The surface this binder covers on its target, an acyl carrier protein from Coriobacteriaceae, is a greasy strip with an acidic rim. Leu39, Leu42, Leu61 and Leu62 supply most of the grease, with Ser38, Gln43 and Thr46 among them. Glu49, Asp50, Glu55 and Glu58 supply the negative charge. Proteins of this family carry growing fatty acid chains. Everything below, structures and outcomes alike, is computed by a structure prediction model, and none of it has been checked by experiment.

Target sequence: MERTEMLEKVAEVAADVLGINQDDITEATTFDDLDADSLDRLQLVTAFEDEFDIEIPEDRLLAISSVGDALDAIEAAQEA

The binder is a nanobody, a single antibody domain, numbered here straight along its chain.

Starting binder sequence: EVQLVESGGGLVQAGGSLRLSCVASGITIDSGWLAWYRQPPGNERDWVATIYREIIVYADSVKGRFTVSRDNAKNTLYLQMNSLEPEDTATYYCWDHKHAIWGQGTLVTVSS

The predicted pose of the binder on its target:
């Protein structure tokens, strides 16, 4: 999957989970910028796992703090 | 038939401890997303803690006092509650995210 296409899907999922508008979500967007608490972040990552049919390793999952981090984790899980 | 059954609630003095159990049947709770919620009398249900794989997150109000654990052999989720306060009085519910099911709840009353 191309990274641009992956970003679109990640942004759609994030908007749905957080109840926000997906228009301004970029790779540089942090989950702090989106006011995501620790439960929100776990909900996001599990939604990403479901959307992309992957399992993100626990240590990588805990390191995700931005949309770009999420994309990196998804790419790595798809290649494993 | 999928069920979650909570137990271990009761009356306890402030500063005391209780351990709640949530026994699952018809599903395996191994590594899945399980949560504890609580509903204080006359209030809405509040999130307490979530476990997913080995990752555990807690609400700020219980952090440091409550501990979640999971026993896969017994298909049981636990909530160890220490340093209980009257504000912890609530019906405690177990939640399974994958199947979107609640347990029946177990009442915890903390008296001063």
């Amino acid at each position: 999957m191309e990274r641009t296409e992956m970003l679109e899907k990640v942004a759609e999922v994030a908007a749905d989970v957080l109840g926000i508008n997906q228009d301004d979500i970029t790779e540089a967007t942090t989950f702090d910028d989106l006011d995501a608490d620790s439960l929100d972040r776990l909900q996001l990552v599990t939604a990403f796992e479901d959307e992309f049919d992957i399992e993100i390793p626990e240590d990588r999952l805990l390191a995700i703090s931005s949309v770009g981090d999420a994309l990196d984790a998804i790419e790595a899980a798809q290649e494993a | 038939e999928v069920q979650l059954v909570e137990s271990g609630g009761g009356l306890v003095q402030a500063g005391g401890s209780l351990r709640l159990s949530c026994v699952a049947s018809g599903i395996t709770i191994d590594s899945g997303w399980l949560a504890w919620y609580r509903q204080p009398p006359g209030n809405e249900r509040d999130w307490v803690a979530t476990i997913y794989r080995e990752i555990i997150v807690y609400a700020d109000s219980v952090k440091g006092r409550f501990t979640v654990s999971r026993d896969n052999a017994k298909n049981t989720l636990y909530l160890q509650m220490n340093s209980l306060e009257p504000e912890d009085t609530a019906t405690y519910y177990c939640w399974d995210h994958k199947h979107a099911i609640w347990g029946q709840g177990t009442l915890v009353t903390v008296s001063s």

Its second loop, CDR2, does most of the work in the starting model. Tyr52 lies on the target's Leu42, Thr46 and Leu61 and hydrogen-bonds to Glu49. Arg53 forms salt bridges with Glu49 and Glu55, and its side chain also hydrogen-bonds to the backbone of Ile56. Ile55 sits against Glu58, Leu61 and Leu62, while Thr50 touches Leu42 and Val57 touches Ser38. Trp33 in CDR1 rests on Gln43, and framework Trp47 on Leu39. Each candidate below is compared with the parent, meaning the best design so far, and its edits are kept only if it is superior.

The first candidate combines four CDR2 edits: T50S, Y52F, R53T and I55V. It is far inferior by the score, and the parent stays. The model finds no reliable way to dock it, so there are no new contacts to read. Together the edits remove a positive charge and a tyrosine hydroxyl that face target acids, which probably hurts, but the set doesn't show which edit matters most.

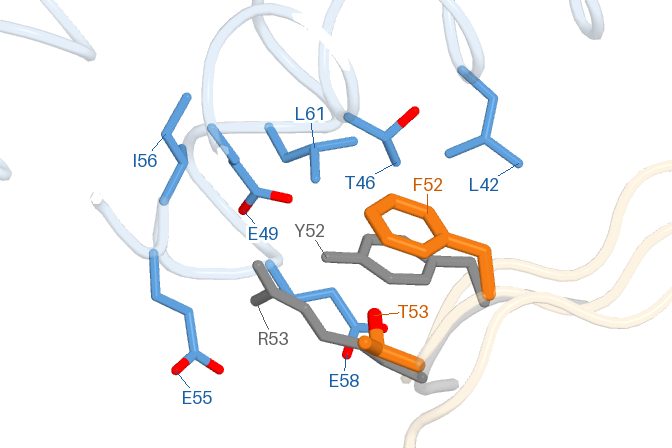
Y52F and R53T laid onto the earlier design's pose, near the target's Leu42, Glu49, Glu55 and Leu61; old side chains are gray, new ones orange and target residues blue. Here and below, any dashes link polar atoms that lie close in one sampled model; a bond that most other predictions lack is treated as absent in the text.

The next candidate carries a single edit, T50N. The predicted loss is large, and the edit is dropped. In the parent, the binder's Thr50 rests on the target's Leu42; with asparagine, the model can't place the binder with confidence. Asparagine is more polar than threonine, so it is perhaps a poorer neighbor for a leucine.

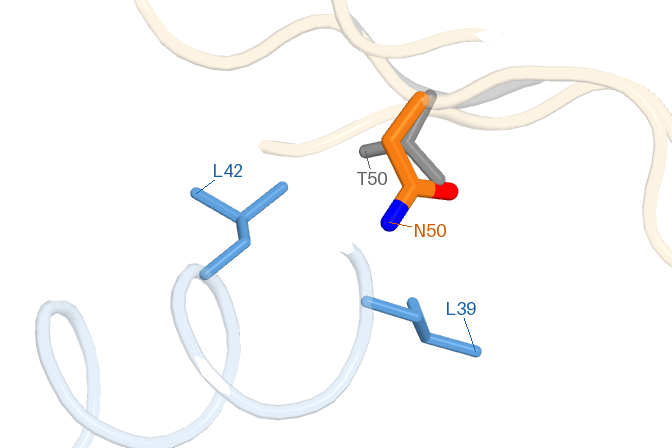
T50N beside the target's Leu39 and Leu42.

V57A, at the far end of CDR2, comes next. It is predicted to impair binding severely, and the parent is unchanged. Val57 of the binder touches the target's Ser38, and with alanine there the docked arrangement becomes uncertain. The likely reason is size: alanine has less side chain to reach the target.

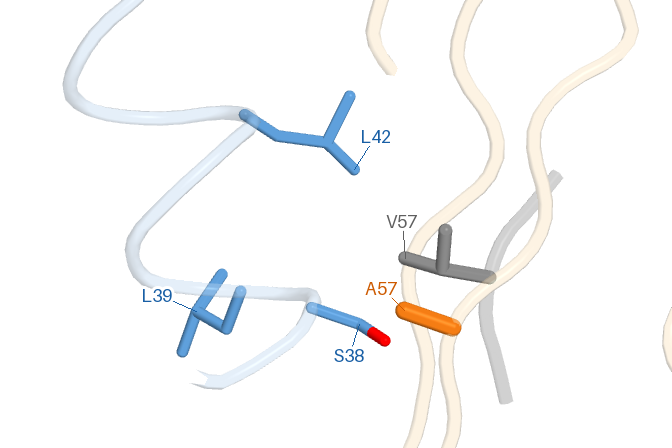
V57A beside the target's Ser38, Leu39 and Leu42.

Another candidate joins T50A, Y52F, R53G and I55V. By the score it is far inferior, so none of these edits is kept. Once more no trustworthy complex emerges. Glycine has no side chain to replace the contacts of the binder's Arg53 with Glu49, Glu55 and Ile56, a plausible part of the loss, though the other edits may contribute as much.

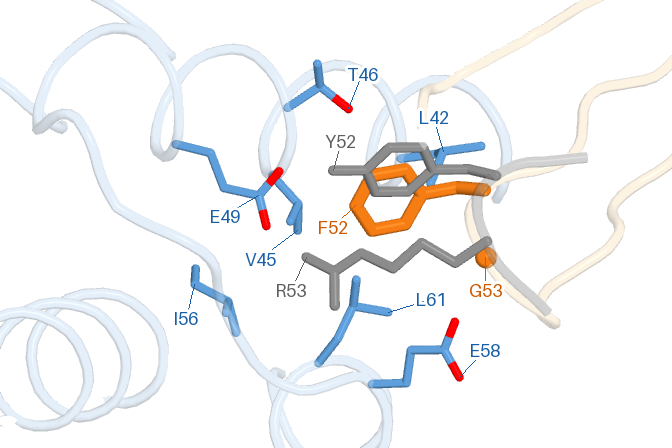
Y52F and R53G near the target's Leu42, Thr46, Glu49 and Glu58.

R53L changes the same arginine on its own. The result is a large predicted loss, and Arg53 stays in the parent. Here the effect belongs to one edit: without the arginine, the model loses its confident placement of the binder. Leucine fills some of the space but has no charge to offer Glu49 and Glu55, which probably explains the drop.

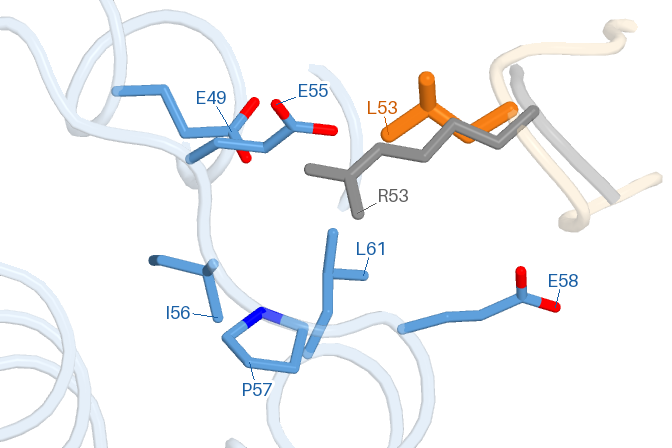
R53L laid onto the earlier design's pose, near the target's Glu49, Glu55 and Ile56.

The following candidate holds Y52H, R53Y, E54P and V57T. It is predicted to bind far worse than the parent, which is kept. Glu54 of the binder only grazes the target's Glu58, but the other three positions all make fuller contacts, and the model settles on no clear replacement for them. Losing the arginine's charge may matter here too; the edits can't be separated.

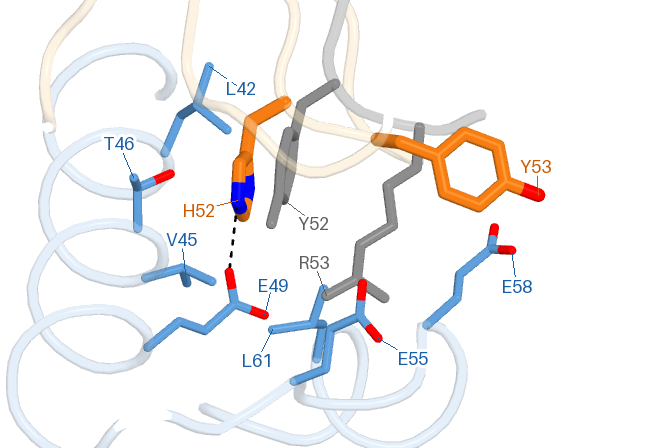
Y52H and R53Y near the target's Leu42, Thr46, Glu49, Glu55 and Leu61.

Y52K then replaces the central CDR2 tyrosine alone. The candidate is much inferior by the score and is set aside. Tyr52 of the binder covers the target's Leu42, Thr46 and Leu61 while hydrogen-bonding to Glu49, and with lysine no dependable pose remains. Lysine could in principle attract Glu49, but it has no aromatic ring to lay on the leucines, a likely reason for the loss.

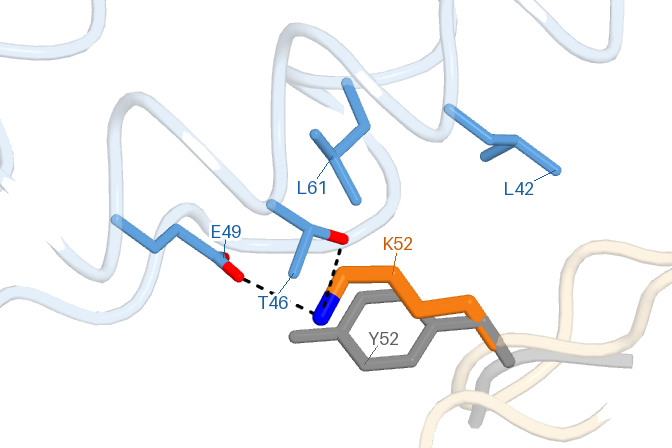
Y52K near the target's Leu42, Thr46, Glu49 and Leu61.

H97R moves to CDR3, the third binder loop. It is superior by the score, a plain predicted gain, and becomes part of the parent. His97 makes no lasting contact with the target, whereas Arg97 forms a salt bridge with the target's Asp50. Pairing a positive charge with an acid that had no partner is the probable source of the gain.

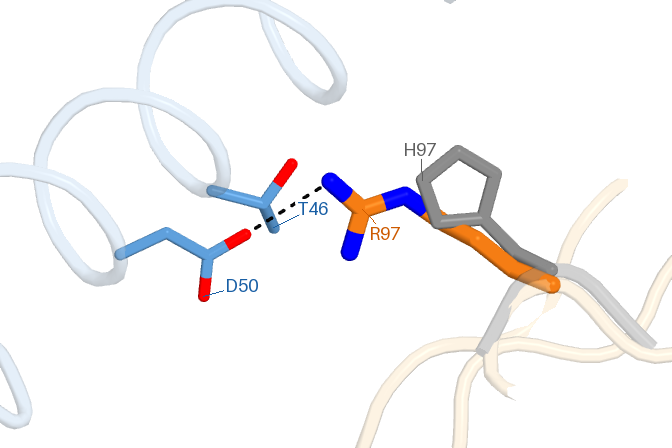
H97R near the target's Thr46 and Asp50.

V57I now revisits the end of CDR2. The candidate is predicted to improve binding plainly, and Ile57 joins the parent. Where Val57 touches only the target's Ser38, Ile57 also reaches Leu39 and Leu42. The binder's Ile55 gives up its contact with Leu61, but the extra greasy surface at 57 probably outweighs that.

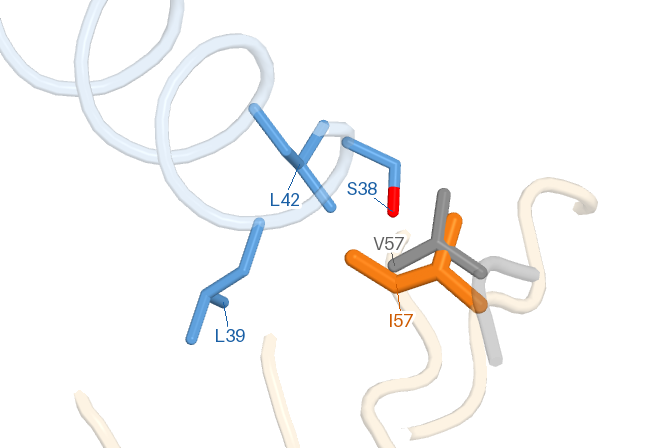
V57I beside the target's Ser38, Leu39 and Leu42.

A mixed candidate follows, with D30E, S31N and W33F in CDR1 and E54S in CDR2. Again there is a plain predicted gain, and all four edits are carried forward. Positions 30 and 31 don't hold onto the target before or after. Phe33 keeps the contacts with the target's Leu42 and Thr46 but gives up those Trp33 has with Leu39 and Gln43. Ser54 keeps its backbone hydrogen bond to Glu58 and adds one from its side chain, and the binder's Arg97 now also touches Thr46. Removing a negative charge beside Glu58 may help, but the gain belongs to the set.

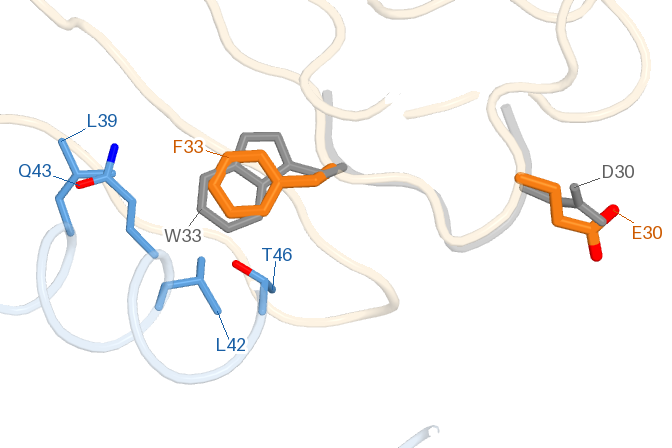
W33F and D30E, with the target's Leu39, Leu42, Gln43 and Thr46.

Against this new parent, a candidate brings F33R, R53G, S54E and R97N. It shows a large predicted loss, and the parent holds. The confident pose disappears, and with it the salt bridges from the binder's Arg53 to Glu49 and from Arg97 to Asp50. Dropping both of those positive charges before an acidic rim is a reasonable suspect, though F33R and S54E change the interface as well.

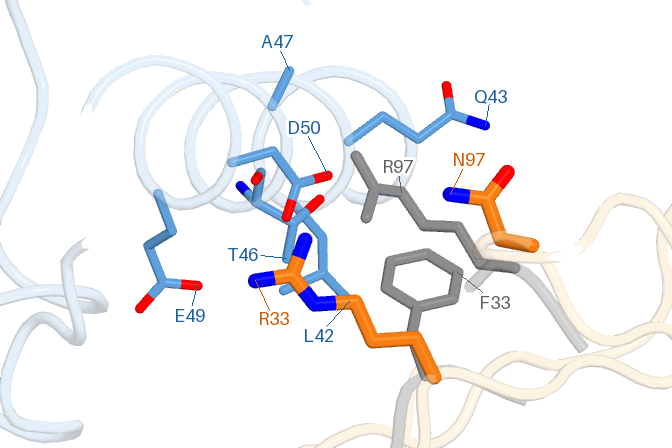
F33R and R97N laid onto the earlier design's pose, near the target's Leu42, Thr46, Glu49 and Asp50.

R53M, S54N, I55Y and R97A come together next. The candidate is far inferior by the score, and its edits go no further. It has no convincing docked form. Both arginines are again replaced by uncharged residues, so lost pairing with the target's acids is a likely factor, but the set leaves the shares of S54N and I55Y unknown.

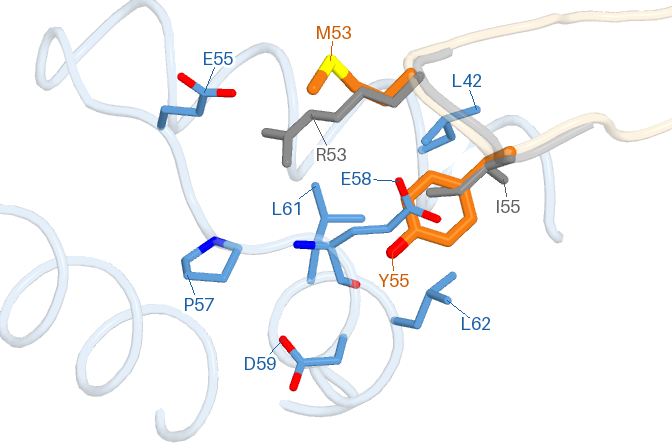
R53M and I55Y laid onto the earlier design's pose, near the target's Glu55, Glu58, Leu61 and Leu62.

R97H, alone, puts back the residue found in the starting design. Binding is predicted to be strongly impaired, so Arg97 stays. This time the pose is readable: His97 rests on the target's Gln43, and the salt bridge with Asp50 and the contact with Thr46 are gone. Elsewhere, the binder's Ile55 regains Leu61 while Arg53 no longer lies against Glu55. Histidine is usually mostly neutral, so it probably answers Asp50 less well than arginine.

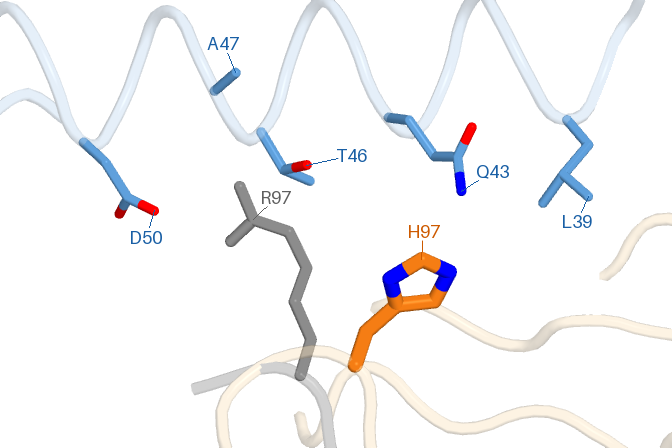
R97H near the target's Gln43, Thr46 and Asp50.

The next set is R53Q, S54A, I55T and R97Y. By the score it falls far behind the parent, which remains in place. No firm complex is predicted. Glutamine is polar like arginine but uncharged, and tyrosine at 97 is normally uncharged too, so weaker attraction to the target's Glu49 and Asp50 may be involved. I55T also trims a greasy contact, and its effect can't be told apart.

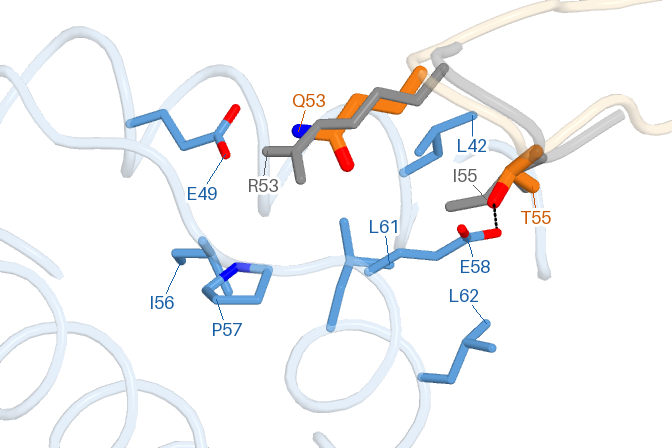
R53Q and I55T near the target's Glu49, Ile56, Glu58 and Leu62.

S54N has already appeared within a set and now stands alone. It is level with the parent by the score, and with no gain to keep, Ser54 remains. Asn54 makes the same two hydrogen bonds to the target's Glu58, from backbone and side chain, and also rests against it; the binder's Tyr52 gains Leu61. Both residues are small, polar and uncharged, which may be why the swap is neutral.

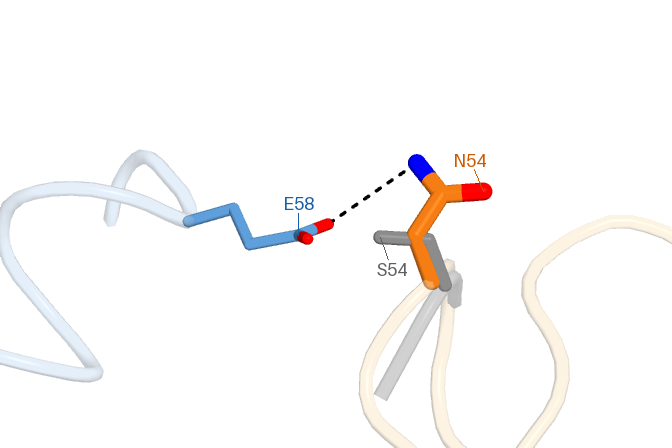
S54N beside the target's Glu58.

F33Y, Y52F, S54T and R97L make up another candidate. The predicted loss is large, and nothing is carried forward. Several greasy contacts survive or grow: Phe52 reaches the target's Leu42, Val45 and Leu61, and Thr50 touches Leu39. What vanishes is polar: the hydrogen bond from position 52 to Glu49, the backbone bond from 54 to Glu58, and the salt bridge from 97 to Asp50. Those losses plausibly outweigh the added grease, with no single edit to blame.

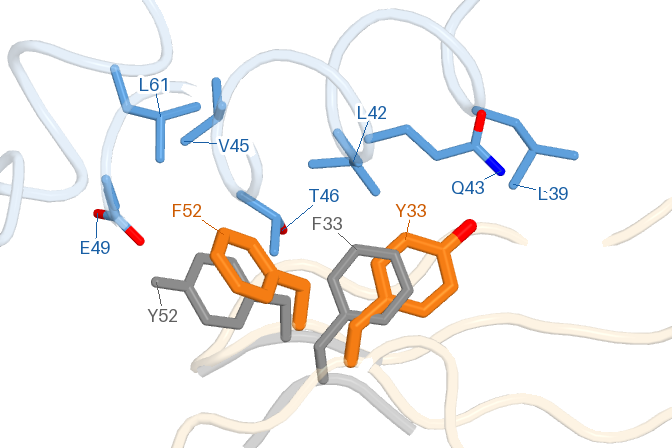
Y52F and F33Y near the target's Leu42, Gln43, Thr46, Glu49 and Leu61.

R53H is a single edit at the CDR2 arginine. It is inferior by the score, a plain loss rather than a large one, and the parent keeps Arg53. His53 merely grazes the target's Glu55 and Glu58, without the salt bridge to Glu49 or the hydrogen bond to the backbone of Ile56. The binder's Tyr52 picks up Leu61, but that doesn't make up for it. A shorter, mostly neutral side chain is the likely cause.

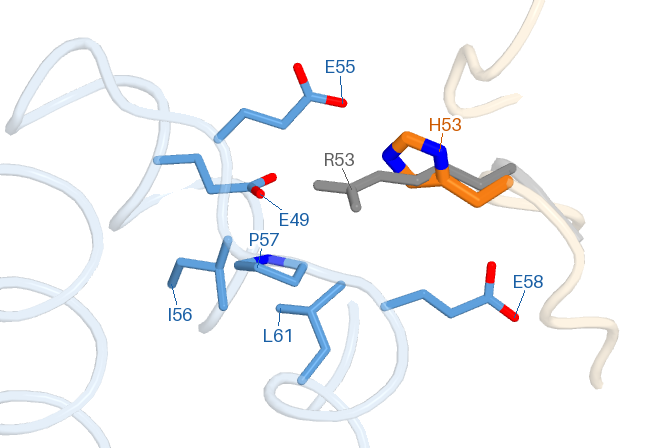
R53H near the target's Glu49, Glu55, Ile56 and Glu58.

I55F enlarges the greasy residue in CDR2. It is predicted to impair binding, again plainly, and is not kept. Yet Phe55 touches more of the target than Ile55 does, adding Leu42 and Leu61 to Glu58 and Leu62, and the binder's Arg97 gains a hydrogen bond to Thr46. The contacts don't explain this result; a strained fit for the bulkier ring is possible but not shown.

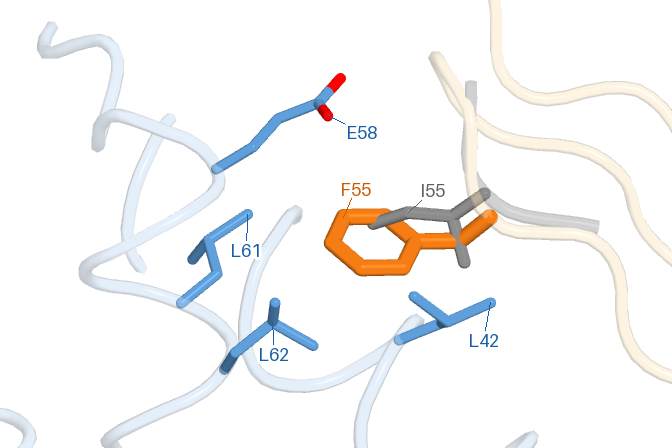
I55F near the target's Leu42, Glu58, Leu61 and Leu62.

R97L, finally, is isolated from the set it appeared in earlier. The candidate is far inferior by the score, and Arg97 stays. Leu97 just brushes the target's Gln43. The binder's Phe33 gains Gln43, and its neighbor Lys98 even forms a salt bridge with Asp50, but neither offsets the loss. Leucine's lack of charge is the probable problem, and a replacement charge from next door doesn't seem to suffice.

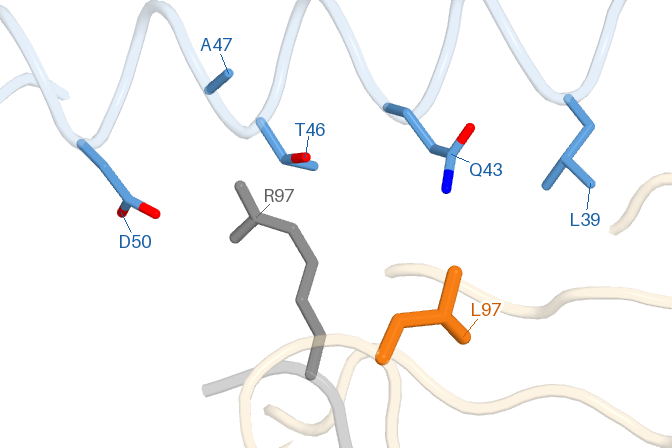
R97L near the target's Gln43, Thr46 and Asp50.

The best design overall is therefore the parent that carries H97R, V57I, D30E, S31N, W33F and E54S. It has a large predicted gain over the starting binder, and its modelled interface is confident.

Final binder sequence: EVQLVESGGGLVQAGGSLRLSCVASGITIENGFLAWYRQPPGNERDWVATIYRSIIIYADSVKGRFTVSRDNAKNTLYLQMNSLEPEDTATYYCWDRKHAIWGQGTLVTVSS

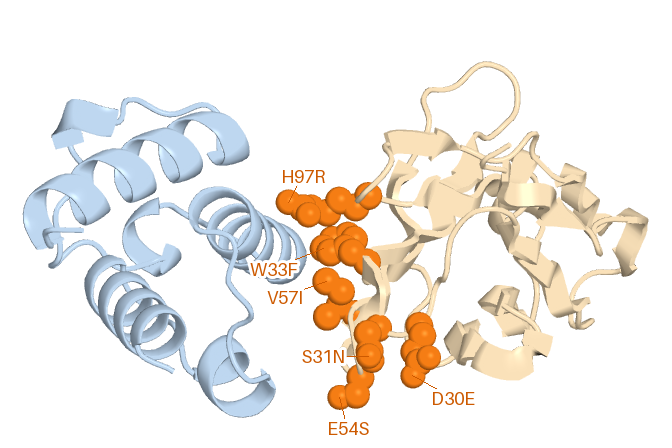
The whole final complex, with the target in pale blue, the binder in pale orange and the side chains that differ from the start as orange spheres.

For this target, the predictions favor a binder that lays grease on the leucines and sets positive charge against the acids around them. Position 97 wants arginine, which meets Asp50 and Thr46; histidine and leucine each lose heavily on their own. Position 53 also wants arginine, for Glu49, Glu55 and the backbone of Ile56. Leucine there is very costly and histidine less so, while the other replacements fail only within sets.

Position 52 favors tyrosine, which combines an aromatic face for Leu42 and Thr46 with a hydrogen bond to Glu49. Lysine fails alone; phenylalanine and histidine lose only in company, so their own cost is uncertain. Position 57 rewards greasy bulk near Ser38, Leu39 and Leu42: isoleucine is superior to valine, and alanine is far inferior. Position 55 favors isoleucine over the larger phenylalanine, for reasons the contacts don't reveal. At position 50, threonine is the safe choice, since asparagine alone fails badly.

Position 54, facing Glu58, accepts serine or asparagine equally. Glutamate looks less suitable beside another acid, though it was only exchanged along with other residues. Phenylalanine at 33 sits well on Leu42 and Thr46, but its advantage over tryptophan is likewise unproven. Framework Trp47, never edited, holds Leu39 throughout the best models. What the predictions most clearly advise against is giving up either arginine, shrinking position 57, or trading the tyrosine at 52 for a side chain with no ring.